A binder for this site on the GYD domain-containing protein from Nonomuraea had to cover a patch of aliphatic and aromatic side chains while accommodating the polar and acidic groups around it. All structures and binding outcomes here were predicted in silico from a model's view of the interface, and none was measured.

Target sequence: MNTYRVIIRGQFDGLSDEQRERLLAGVDNCRIAFSEEGSLAYDRALTWFTFRFQTVAEDDTAAQIAALDALGYPFTKQTIGVTDLTEVSSRALRRRG

Starting minibinder, 66 residues: SKLSKEELRAAFQLAQITADDAFATDDLDKKRSYREKTLGIMKQVIEQNPELRGPAQYLANDVASQ

Predicted complex (target, then binder):
Amino acid sequence: MNTYRVIIRGQFDGLSDEQRERLLAGVDNCRIAFSEEGSLAYDRALTWFTFRFQTVAEDDTAAQIAALDALGYPFTKQTIGVTDLTEVSSRALRRRG
Amino acid sequence: SKLSKEELRAAFQLAQITADDAFATDDLDKKRSYREKTLGIMKQVIEQNPELRGPAQYLANDVASQ
Repeated sequence: MNTYRVIIRGQFDGLSDEQRERLLAGVDNCRIAFSEEGSLAYDRALTWFTFRFQTVAEDDTAAQIAALDALGYPFTKQTIGVTDLTEVSSRALRRRG
Repeated sequence: SKLSKEELRAAFQLAQITADDAFATDDLDKKRSYREKTLGIMKQVIEQNPELRGPAQYLANDVASQ
């Protein structure tokens, strides 16, 4: 079991009226939790989003599945990044100083 | 491990994404890796959700035929 950070970026596609209403109602509360619920950032036009999610999972595939399930909105033109946070990589941090 | 109905739908979505990644790359090692990931996910979906078995088998067959 490792800790993973999953970042999904994409474009909303095929949102229902109920989904649009829910997203617009939550504009001031788009960040709810950091561990398993994540945070969803998006504009009022409901065009592009960034979803950040952190979870403990068996592997990166399981973490990605959990993130997609937690996101719950239809989208397209996506990228899905996953980083294993269990071991700290200090190489980039050392360069910055 | 057992996935909920919602997690299996998310798994199927992920498999579609990795299948698209396999089609899009010209790097043969990455293409093989993406195919293996797709097939592995579809095996879980086929085993655990009869409603997704048909679409999952179709995707798995499509990826395996490349």

The binder's first helix supplied most of the starting interface. Its A10 lay against target I65, L68 and D69, A11 against I65, Q13 against F75, L14 against Q64 and L68, and I17 against Q78. From the second helix, binder K37 and I41 both met target T61, and K37 hydrogen-bonded to target Q64.

The first step, E7G, gave a binder predicted to be comparable to the start. Binder E7, in the first helix, had held a negative charge near target D69. Glycine removed that charge and only grazed target I65 and D69, while binder I17 picked up target I80. These changes brought no net benefit, and the start remained the working design.

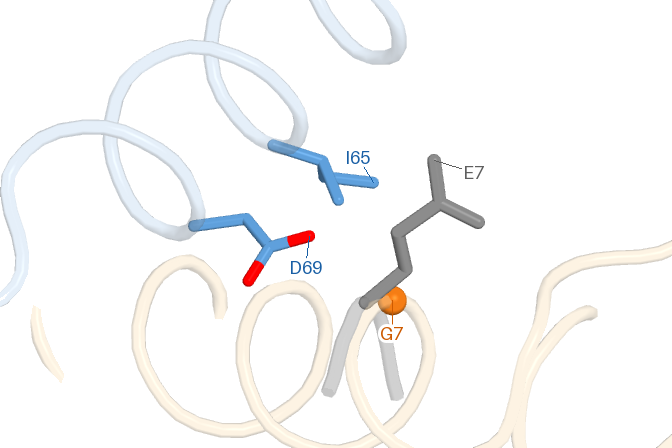
E7G beside target I65 and D69, with the old side chain in gray, the new residue in orange and target residues in blue. These views use one predicted model apiece and draw its polar contacts as dashes; the text goes by what most predictions agree on, which may be fewer bonds.

Per the model, A11M probably lowered affinity sharply. Binder A11 had rested its methyl group on target I65, and the methionine variant could not be placed reliably. A long side chain may not have fitted where the two helices came so close.

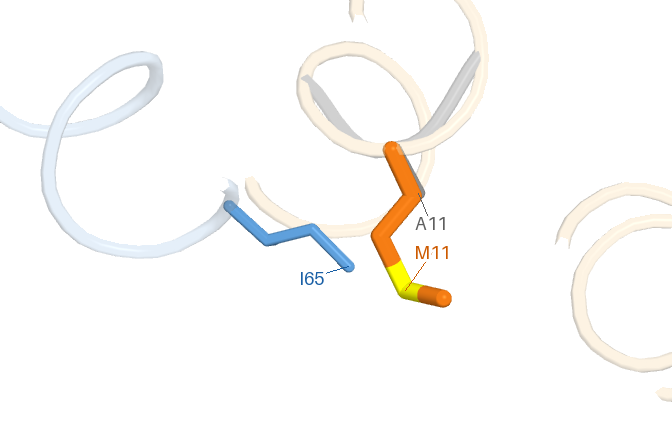
A11M laid onto the earlier design's pose, with target I65.

The I17N variant, modelled with the target, was seemingly a much weaker binder. Binder I17 had leaned on Q78 in a target loop, and no dependable pose emerged with asparagine. The shorter, polar side chain probably gave up useful nonpolar contact.

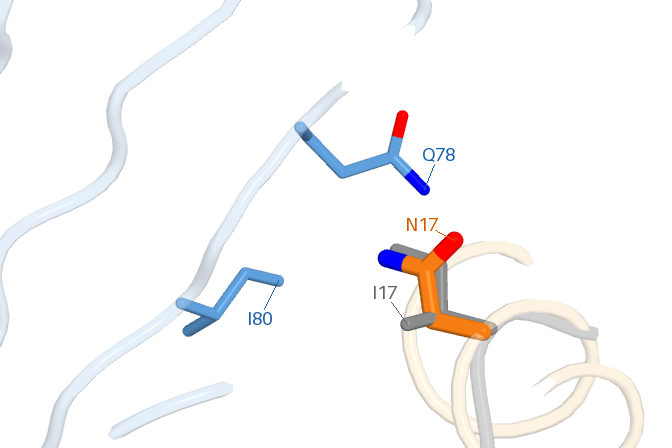
I17N superimposed on the earlier pose, with target Q78 and I80.

In the Q13E variant, the predicted interaction was greatly weakened. Binder Q13 had lain against target F75, and the variant's placement was uncertain. Glutamate has nearly the shape of glutamine, so the likely cost was a negative charge beside an aromatic ring, partly shielded from water.

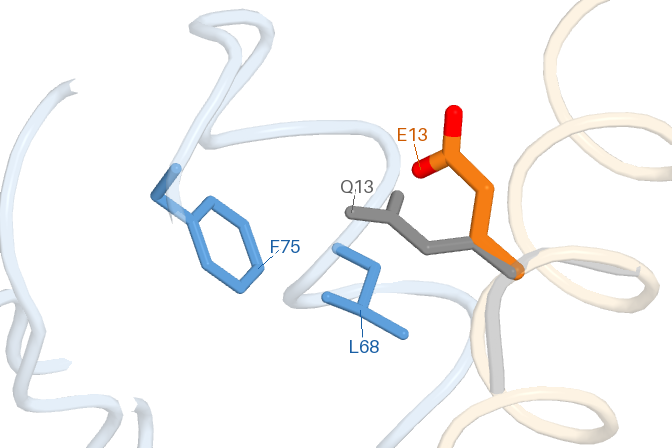
Q13E overlaid on the earlier pose, with target L68 and F75.

The binder with E7H was a weaker predicted hit than the working design. Like glycine, histidine removed the acid near target D69, but it left the binding mode unresolved. Its ring may have been awkward there, and removing the charge was evidently not sufficient.

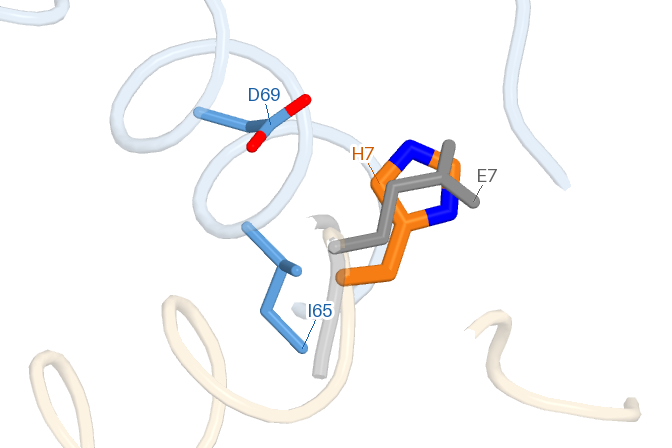
E7H with target I65 and D69.

According to the model, A11T probably cost a great deal of affinity. No trustworthy pose replaced the one in which alanine met target I65. Threonine is much smaller than methionine, so the two losses together suggested little spare room at binder position 11.

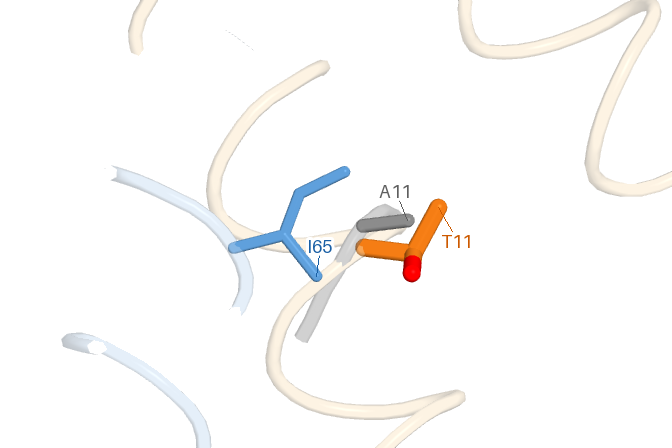
A11T placed on the earlier pose, next to target I65.

Modelled in the complex, Q13L appeared to bind more weakly. A leucine on the binder might have suited the ring of target F75, but the variant had no well-defined pose. Glutamine's reach or its neutral amide may have mattered more than hydrophobicity.

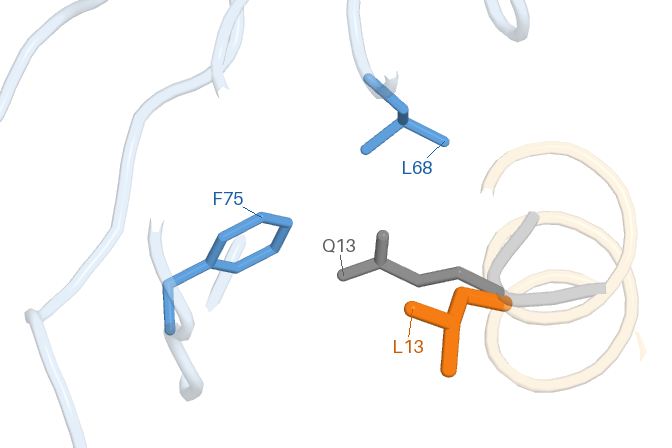
Q13L laid onto the earlier pose, with target L68 and F75.

With Q13I, the computed interaction was weakened. Glutamine's contact with target F75 again gave way to an uncertain placement. Both aliphatic replacements cost less than glutamate, suggesting that this position tolerated a change of shape better than a negative charge.

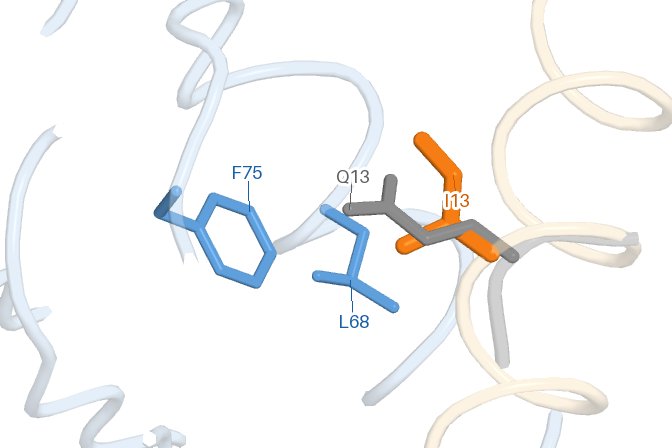
Q13I with target L68 and F75.

The binder carrying I17K was predicted to be a far weaker hit. Lysine replaced the compact hydrocarbon against target Q78 with a flexible, charged chain, and the model settled on no reliable complex. As with asparagine, the loss pointed to a need for nonpolar character.

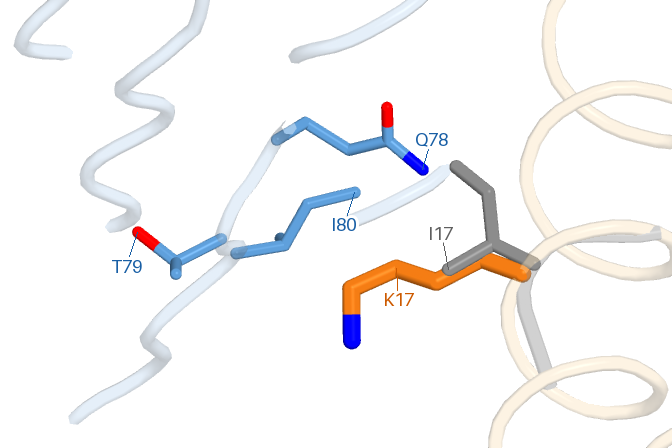
I17K superimposed on the earlier pose, with target Q78, T79 and I80.

Per the model, N49S probably raised affinity, and this variant became the working design. Position 49 lay in a binder loop, where neither residue made steady contact with the target. Binder I17 gained contact with target I80, but it had also done so with E7G, to no advantage. The contacts therefore did not explain the gain, which may have come through the binder's own conformation.

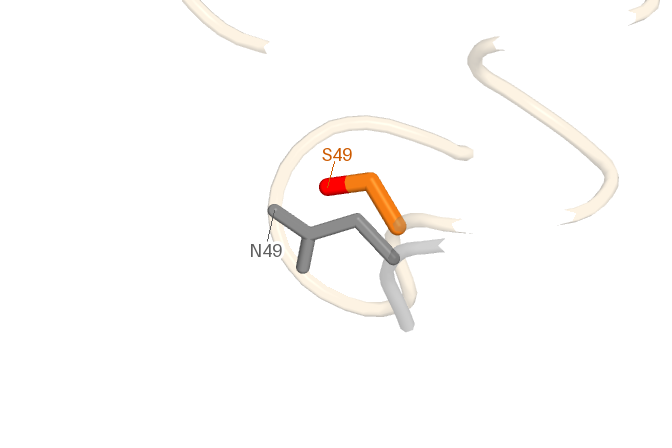
N49S, with no target residue near enough to be drawn.

E7G, now modelled on top of N49S, seemingly made a much stronger binder and was carried forward. As before, glycine removed the like charge near target D69 and only brushed I65 and D69. Relieving repulsion without adding bulk was a plausible benefit, but it showed only with S49 present, for reasons the contacts did not reveal. An edit that was neutral in one background thus mattered greatly in another.

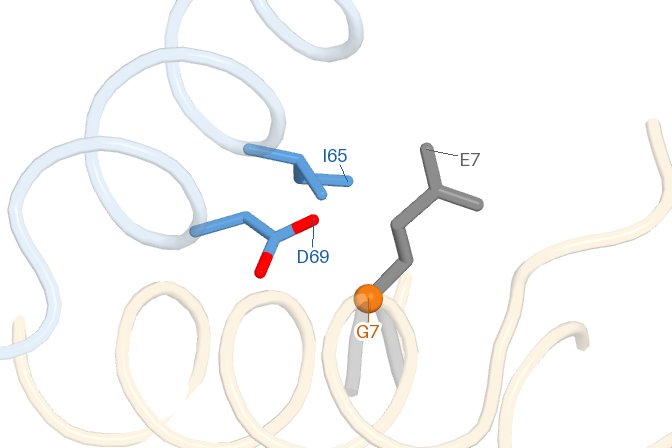
E7G in the N49S background, with target I65 and D69.

In the E6S variant, the predicted interaction was strengthened, and the edit joined E7G/N49S in the working design. Binder E6, in the first helix, had scarcely reached target D69, whereas serine hydrogen-bonded to it. Exchanging a second nearby acid for a small hydroxyl donor probably suited that carboxylate.

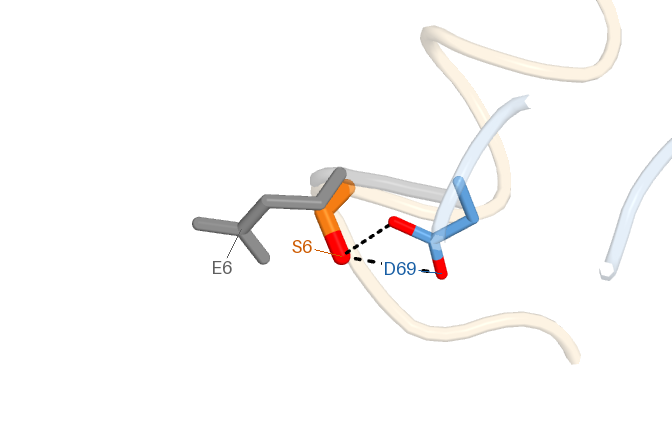
E6S with target D69.

The binder with L14K was computed to be a much weaker hit than this working design. Binder L14 had sat against target Q64 and L68 in the middle of the interface, and the variant could not be positioned with confidence. Burying a charge beside L68 was the likely penalty.

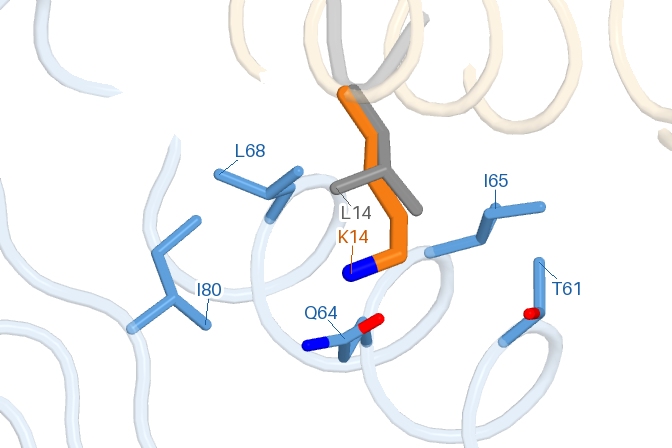
L14K overlaid on the earlier pose, with target T61, Q64, I65, L68 and I80.

By the model's estimate, I17M probably reduced affinity. In the working design, binder I17 by now touched target F75, Q78 and I80. Methionine kept the last two but lost F75, suggesting that an unbranched chain filled this corner less well.

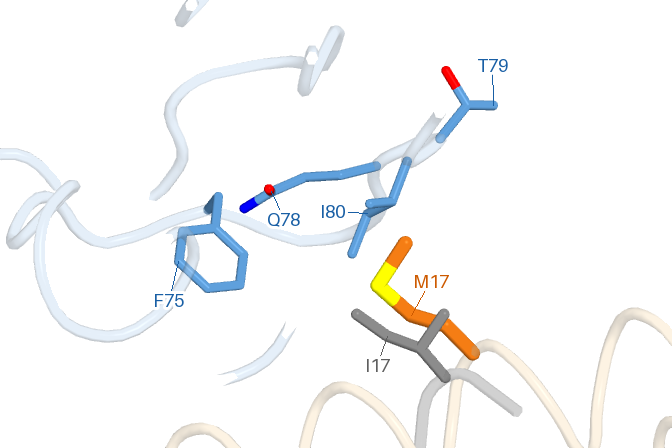
I17M with target F75, Q78, T79 and I80.

The modelled K37I variant appeared to be a far weaker binder. Binder K37 had lain along target T61 and donated a hydrogen bond to Q64, and no reliable pose remained without it. Isoleucine lacks both the reach and the amino group, and this step could not separate the two.

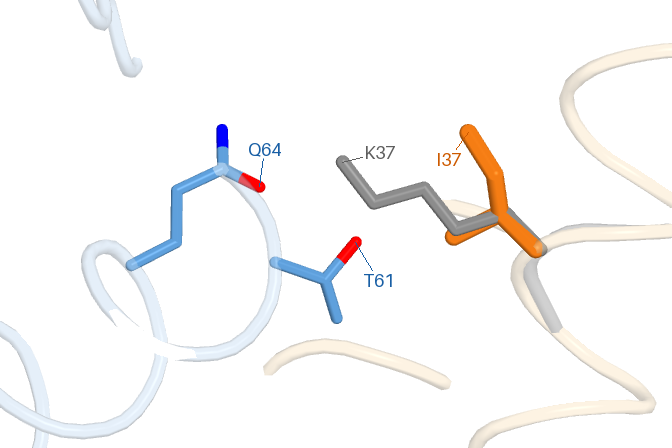
K37I placed on the earlier pose, with target T61 and Q64.

In the L14N variant, the computed interaction was severely weakened. Leucine's contacts with target Q64 and L68 gave way to an ill-defined complex. Since neutral asparagine fared badly too, the loss of hydrophobic packing explained both edits at position 14 better than charge alone.

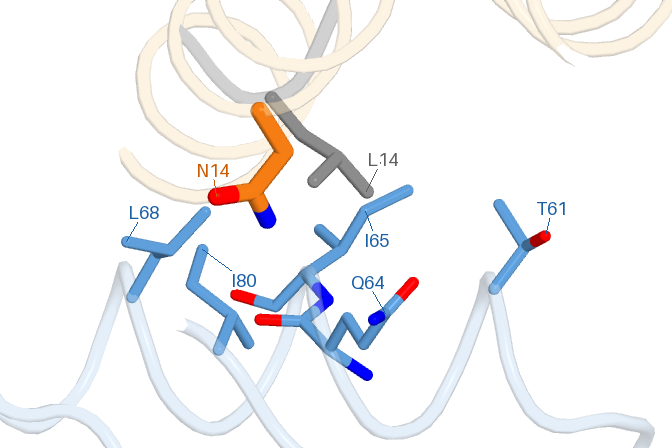
L14N laid onto the earlier pose, with target T61, Q64, I65, L68 and I80.

The binder with I17L was a weaker predicted hit than the working design. Leucine retained target Q78 but lost F75 and I80, and a new contact between binder L14 and target I65 did not compensate. Because leucine and isoleucine are isomers, the position of the branch probably mattered.

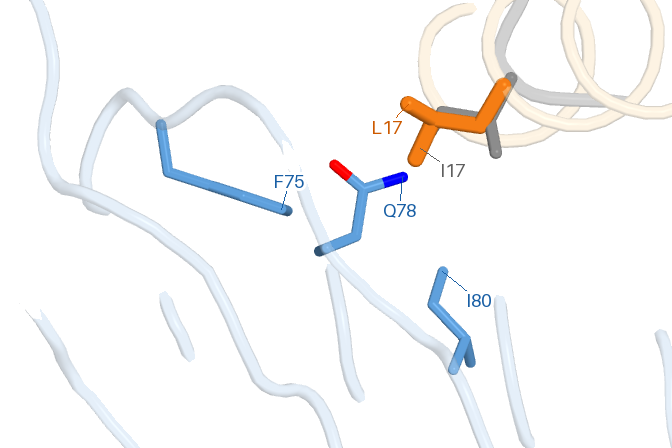
I17L with target F75, Q78 and I80.

Per the model, S1Q probably lowered affinity, and it was not kept. At the binder's N-terminus, serine had only skimmed target E58, and glutamine made equally faint contact with target A62. Such marginal contacts did not account for the loss.

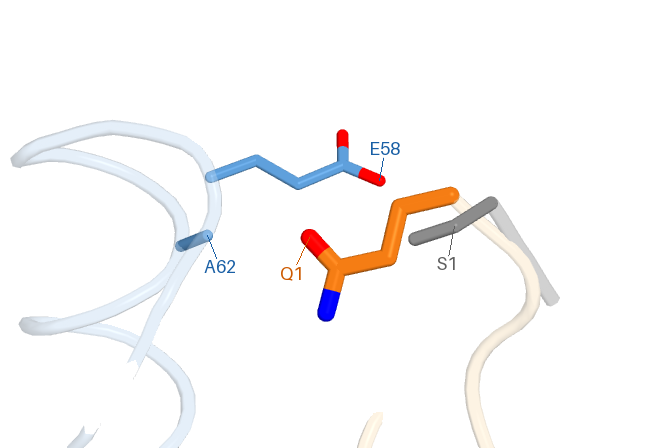
S1Q with target E58 and A62.

The best design overall was E6S/E7G/N49S, which had a confidently modelled interface and was predicted to bind far better than the start.

Final sequence: SKLSKSGLRAAFQLAQITADDAFATDDLDKKRSYREKTLGIMKQVIEQSPELRGPAQYLANDVASQ

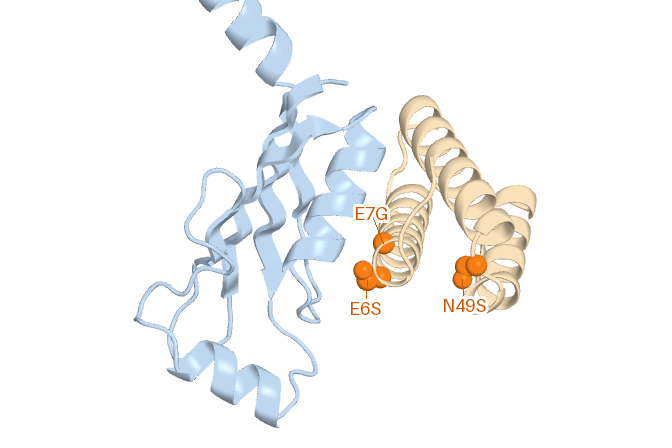
The whole final complex, with the target in pale blue, the binder in pale orange and the side chains that differ from the start as orange spheres.

The predictions favored a closely fitted, largely nonpolar face on the binder's first helix: a small alanine at 11 against target I65, leucine at 14 against Q64 and L68, and isoleucine at 17 spanning F75, Q78 and I80. They also favored neutral glutamine at binder position 13 beside target F75, and lysine at 37 reaching target Q64. Binder A10 and I41 contributed packing but were never varied. Near target D69, the model preferred small, uncharged binder residues, with serine at 6 as a hydrogen-bond donor and glycine at 7, the latter helping only once the binder loop carried S49.

The binder features to avoid, on these predictions, were acids near target D69 or F75, extra bulk at 11, branched aliphatic residues at 13, polar or charged residues at 14 and 17, and loss of the lysine at 37. At position 17, even similar hydrophobic side chains were predicted to bind less well than isoleucine.